# Mutating a nanobody against the cell shape protein CcmA

The target is the cell shape determination protein CcmA from Burkholderiales: MFKKLKLGQPSKDQQIDKTVIGQSAVVVGNIVSQDLVQLKGHVVGNIDVNGSPNAQLSVLSQAHVEGDINAQQAVVNGVVMGNIESNGRVELHAGADVKGNISYATMAIEHGAKLYGMMSNNNVEQH

The starting nanobody (VHH) is: QVQLVESGGGLVQPGGSLRLSCAASGFTDSIAGMAWFRQAPGKEREGVSWLRLLTGGTTYVDSVKDRFTISRHNANNTVYLQMNMLKPEDTAIYYCAARDRNGAGYRAERYAYWGQGTQVTVSS

The site is a polar surface of strands and loops, where the target's acidic Asp48, Asp68 and Glu85 lie among asparagines and serines. The nanobody meets it with its CDR2 and CDR3 loops. Residues are numbered sequentially along each chain, without an antibody numbering scheme.

All structures and mutation effects here come from computational prediction, not measurement. Each variant carries one mutation in the nanobody and is compared with the reference, the best design so far.

## Glycine 105 to lysine

Gly105 in CDR3 makes a backbone hydrogen bond to target Glu85. Lysine is predicted to impair binding, and the variant has no reliable pose. A long side chain may not fit where the backbone approaches the target so closely.

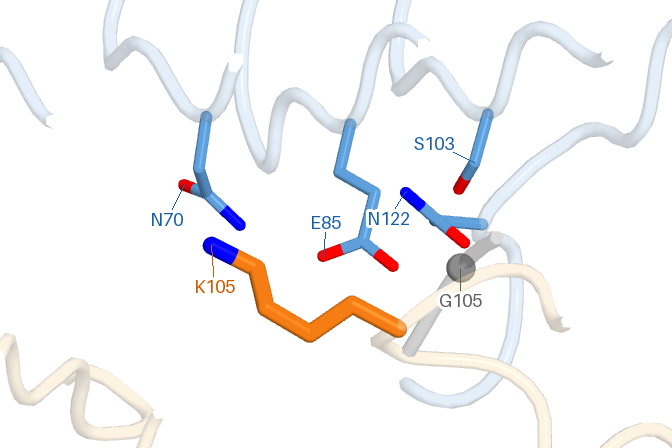
Glycine 105 to lysine, overlaid on the reference pose, with the old residue gray, the new one orange, and target Asn70, Glu85, Ser103 and Asn122 blue. Here and below, any dashes link polar atoms that lie close in one sampled model; the text follows the consensus of the predictions, so the two can differ.

## Tyrosine 106 to leucine

Tyr106 in CDR3 hydrogen-bonds to target Asn70 and rests against Glu85, Ser86 and Asn87. The leucine variant is expected to be a much weaker binder. Its placement is uncertain, but losing both the hydroxyl and the flat ring probably matters.

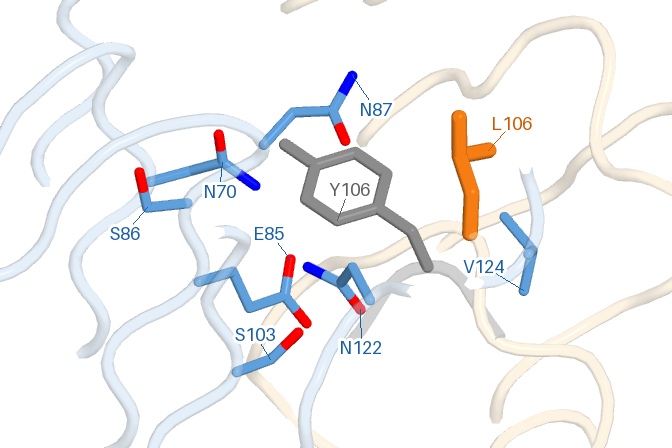
Tyrosine 106 to leucine, overlaid on the reference pose near target Asn70, Glu85, Ser86 and Asn87.

## Arginine 101 to asparagine

Arg101 in CDR3 only grazes target Asp68 and Asn83. Asparagine is predicted to diminish binding sharply, and no convincing complex emerges. The positive charge may attract Asp68 even without close contact.

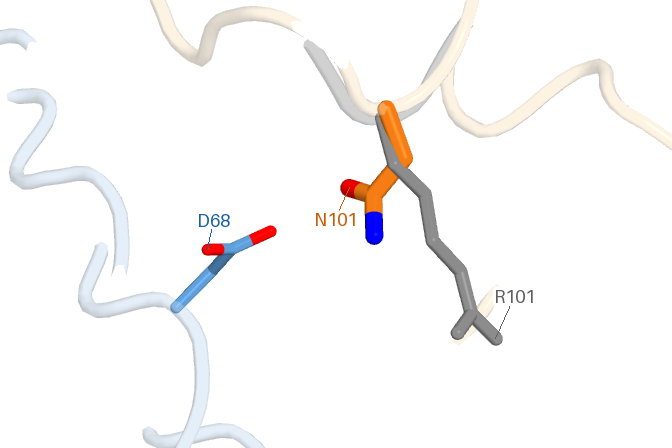
Arginine 101 to asparagine, overlaid on the reference pose beside target Asp68.

## Tyrosine 106 to threonine

Threonine offers a hydroxyl, like the tyrosine that bonds to target Asn70, on a much shorter side chain. The mutation is predicted to be deleterious and leaves the pose in doubt. Together with leucine, it suggests that this position needs tyrosine's reach and ring.

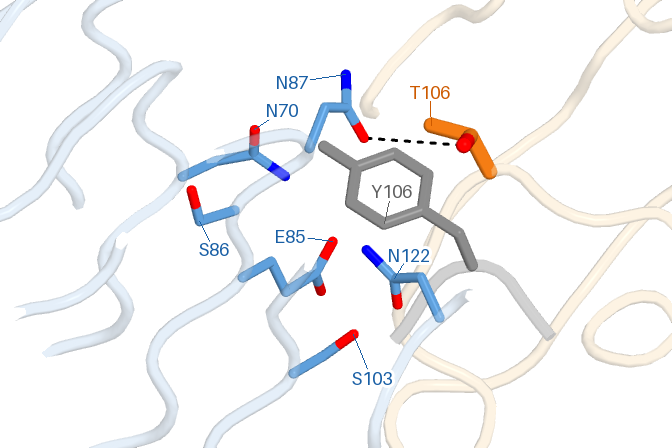
Tyrosine 106 to threonine, with target Asn70, Glu85, Ser86 and Asn87.

## Threonine 59 to histidine

Thr59 in CDR2 brushes target Asn50 and Asn87. Histidine is predicted to impair binding severely. There is no dependable pose to inspect, though the ring may be too bulky here.

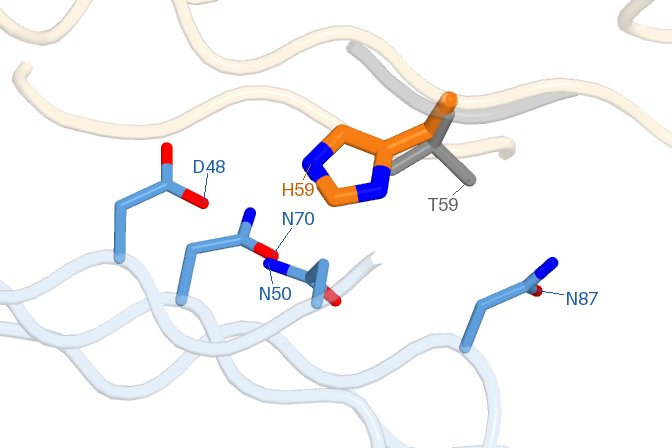
Threonine 59 to histidine, overlaid on the reference pose near target Asp48, Asn50, Asn70 and Asn87.

## Threonine 55 to isoleucine

Thr55 in CDR2 lies against target Asp48 and hydrogen-bonds to it. With isoleucine, a weaker binder is expected, and its position on the target is unresolved. Isoleucine keeps the branched shape but lacks the hydroxyl, which probably deprives the carboxylate of a partner.

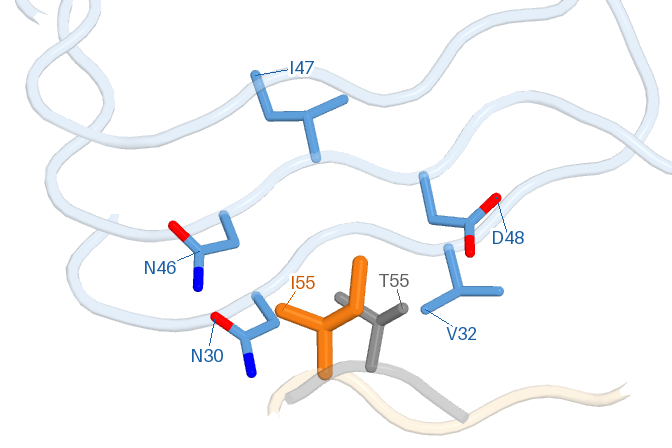
Threonine 55 to isoleucine, with target Asn30, Val32, Asn46 and Asp48.

## Glycine 57 to phenylalanine

Gly57 in CDR2 makes only glancing contact with target Asp48. Phenylalanine is predicted to be strongly deleterious, with no trustworthy pose. The ring may crowd the interface, or the loop may need glycine's flexibility.

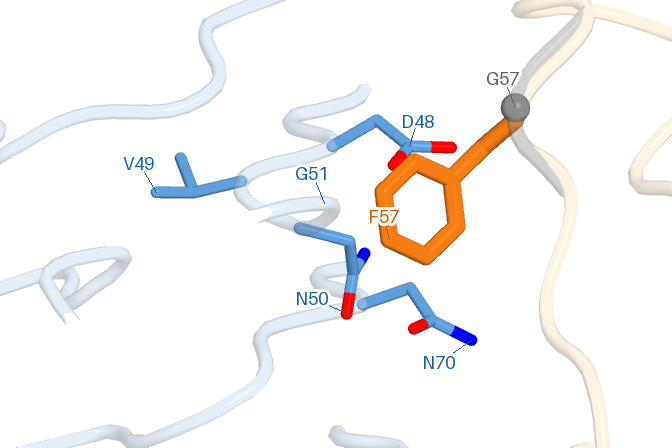
Glycine 57 to phenylalanine, overlaid on the reference pose near target Asp48, Asn50 and Asn70.

## Glycine 103 to alanine

Gly103 in CDR3 has no persistent contact with the target. Alanine is predicted to improve binding, and this variant becomes the reference.

Ala103 makes no lasting contact either, but its neighbours change. Arg101 now rests against target Asp68 and Asn102 hydrogen-bonds to target Asn83, while Tyr106 loses its packing against target Ser86. Alanine allows fewer backbone conformations than glycine, so it may hold the loop in a useful shape.

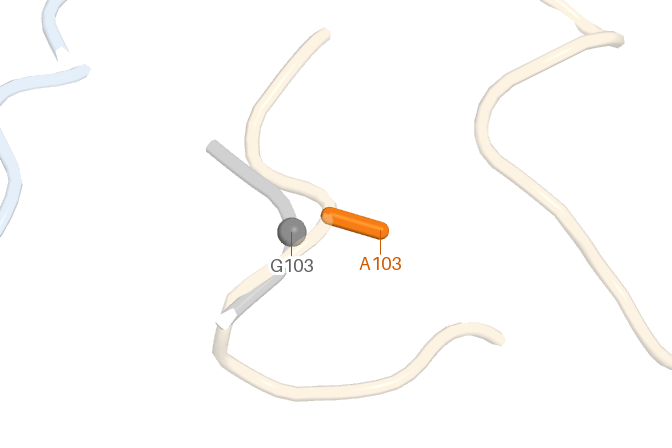
Glycine 103 to alanine, with no target residue near enough to draw.

## Asparagine 102 to arginine

Asn102 in CDR3 provides the newly formed hydrogen bond to target Asn83. Arginine is predicted to diminish binding greatly, and the complex cannot be modelled with confidence. A short amide probably pairs with Asn83 in a way that a long, charged side chain cannot.

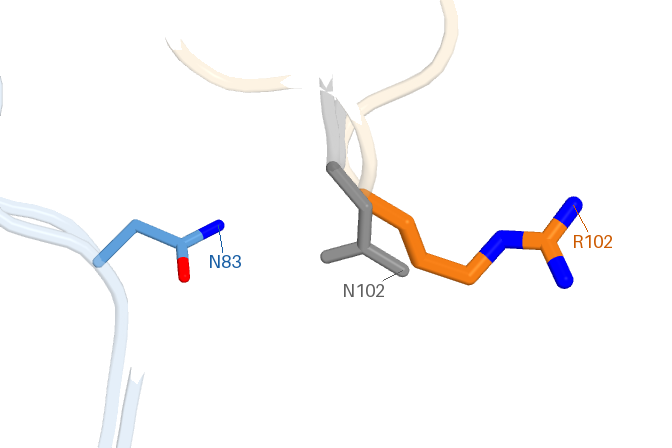
Asparagine 102 to arginine, beside target Asn83.

## Glycine 33 to alanine

Gly33 in CDR1 does not consistently touch the target. Alanine is predicted to be beneficial and joins Ala103 in the reference. It gains no steady contact, so the contacts do not explain the result. The methyl group might stabilize the nanobody's own structure.

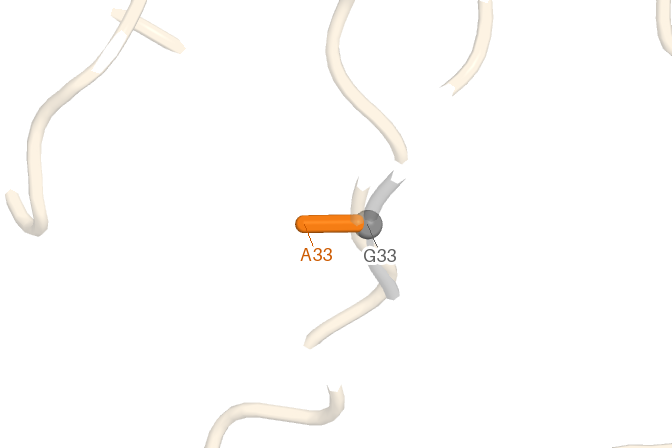
Glycine 33 to alanine, with no target residue within drawing range.

## Threonine 59 to asparagine

Thr59, at the fringe of target Asn50 and Asn87, now becomes a small amide. This variant is expected to be a weaker binder. Asn59 skims target Asn50 and Asn70, and nanobody Glu109 loses contact with target Gln126. Since histidine also fares poorly, threonine's compact, branched shape may matter more than polarity alone.

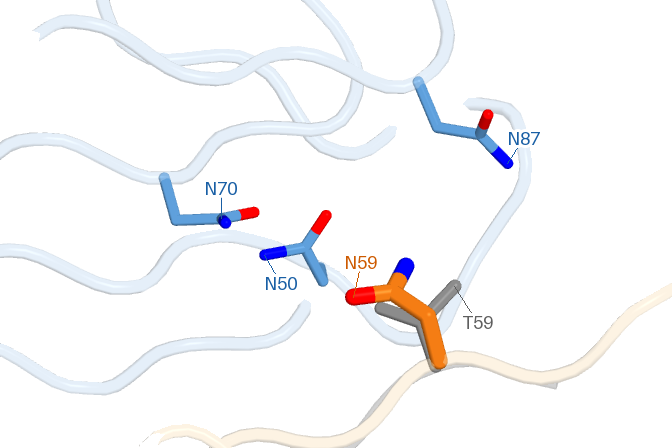
Threonine 59 to asparagine, with target Asn50, Asn70 and Asn87.

## Arginine 99 to isoleucine

Arg99 in CDR3 forms a salt bridge with target Glu85. Isoleucine is predicted to impair binding heavily, and no credible pose is found. A hydrocarbon side chain cannot replace the charge pairing, which is the likely cause.

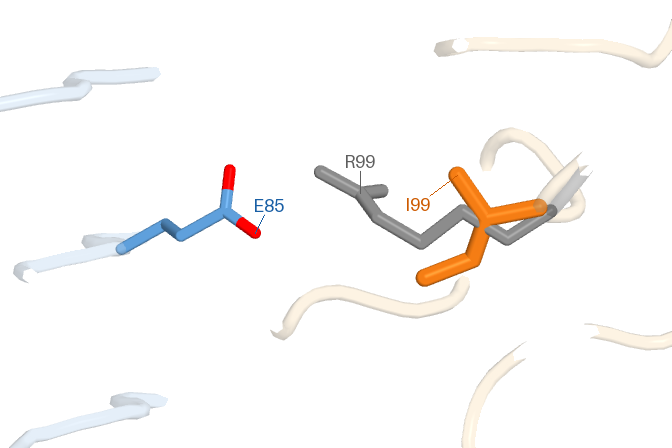
Arginine 99 to isoleucine, overlaid on the reference pose beside target Glu85.

## Leucine 54 to aspartate

Leu54 in CDR2 makes a backbone hydrogen bond to target Asn30. Aspartate is predicted to be highly deleterious, leaving the placement unsettled. A backbone bond could in principle survive the swap, so the cause may be a new negative charge near an acidic surface.

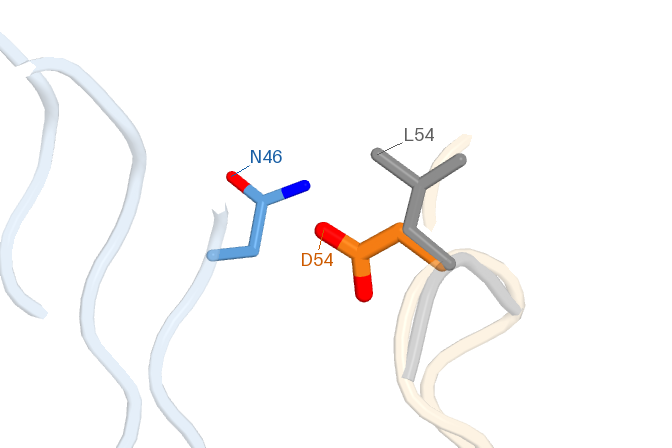
Leucine 54 to aspartate, overlaid on the reference pose near target Asn46.

## Alanine 104 to valine

Ala104 in CDR3 lightly contacts target Glu85, Ser103 and Ser120. Valine is predicted to boost binding and is carried forward with Ala33 and Ala103.

Val104 nestles against target Asn83, Glu85, Asn101, Ile102 and Ser103. Nanobody Tyr106 gains a backbone hydrogen bond to target Asn122 and stops packing against Glu85, while nanobody Glu109 loses contact with target Gln126. Valine's extra methyl groups probably fill space that alanine leaves open.

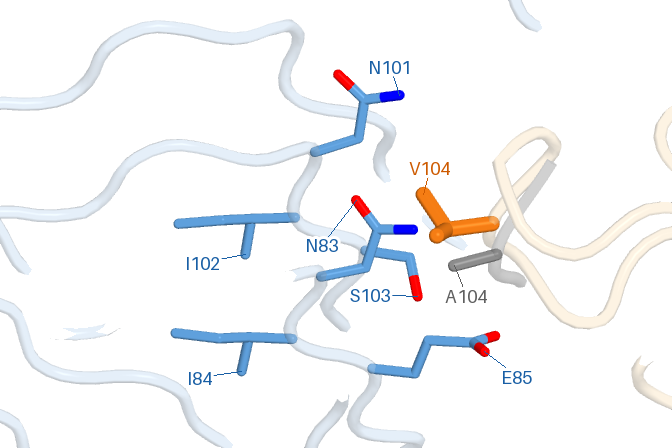
Alanine 104 to valine, with target Asn83, Glu85, Asn101, Ile102 and Ser103.

## Arginine 52 to asparagine

Arg52 in CDR2 forms a salt bridge with target Asp48 and leans on Asn70. A far weaker binder is expected with asparagine. Asn52 scarcely reaches either residue, suggesting that both length and charge are needed.

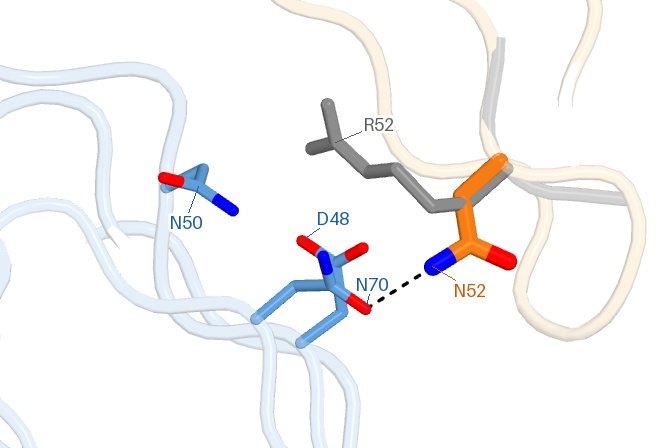
Arginine 52 to asparagine, with target Asp48, Asn50 and Asn70.

## Arginine 110 to tryptophan

Arg110 in CDR3 hydrogen-bonds to target Ser120. Tryptophan is predicted to diminish binding substantially.

Trp110 only brushes Ser120. Nanobody Asn102 and Tyr106 lose their hydrogen bonds to target Asn83 and Asn122 respectively, and Val104 loses contact with target Ile102, although Tyr106 regains packing against target Glu85. The bulky ring seems to shift much of the loop.

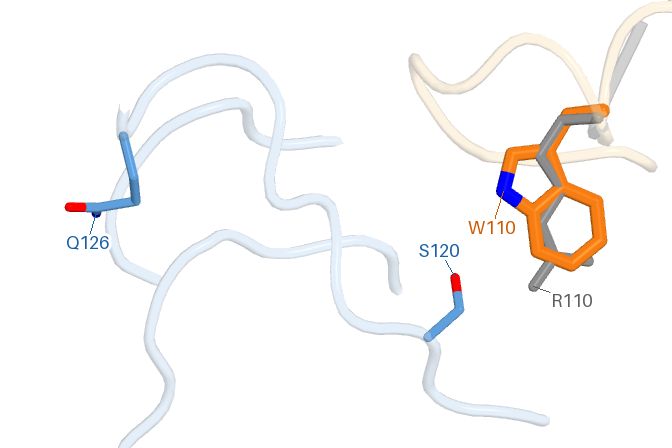
Arginine 110 to tryptophan, with target Ser120 and Gln126.

## Valine 104 to asparagine

Val104 occupies the patch formed by target Asn83, Glu85 and Asn101 through Ser103. Asparagine is predicted to be strongly deleterious.

Asn104 hydrogen-bonds to the backbone of target Ile84 and Asn101 but packs only against Glu85 and Asn101, and nanobody Tyr106 again rests on Glu85. The new bonds apparently cannot repay the lost packing and the cost of stripping water from an amide.

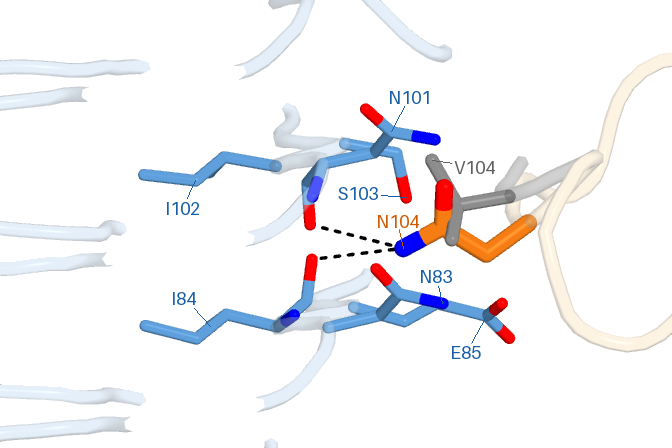
Valine 104 to asparagine, with target Asn83, Ile84, Glu85 and Asn101.

## The final design

The best design combines glycine 33 to alanine, glycine 103 to alanine and alanine 104 to valine. It is expected to be a much stronger binder than the starting nanobody, and its interface is modelled with confidence.

Its sequence is: QVQLVESGGGLVQPGGSLRLSCAASGFTDSIAAMAWFRQAPGKEREGVSWLRLLTGGTTYVDSVKDRFTISRHNANNTVYLQMNMLKPEDTAIYYCAARDRNAVGYRAERYAYWGQGTQVTVSS

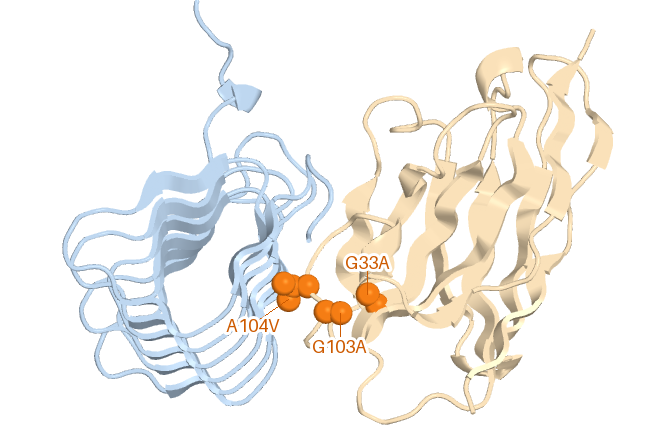
The final complex, with the target pale blue, the nanobody pale orange and the mutated side chains as orange spheres.

## What this target wants from a binder

The predictions favor an arginine for each acidic residue at the centre of the site: nanobody Arg52 for target Asp48, Arg99 for Glu85 and Arg101 for Asp68, all salt bridges in the final model. Around them, they favor hydrogen-bonding side chains of the original length, with nanobody Thr55 meeting target Asp48, Asn102 meeting Asn83, Tyr106 meeting Asn70 and Arg110 meeting Ser120.

The predicted gains come from small nonpolar additions. Valine suits nanobody position 104 better than a smaller or a polar residue, and alanine is preferred to glycine at 33 and 103, which lack steady target contact.

The predictions argue against removing the interface arginines, shortening Tyr106 or losing the hydroxyl of Thr55. They also disfavor large side chains at Gly57 and Gly105, an acidic residue at Leu54, and histidine or asparagine at Thr59.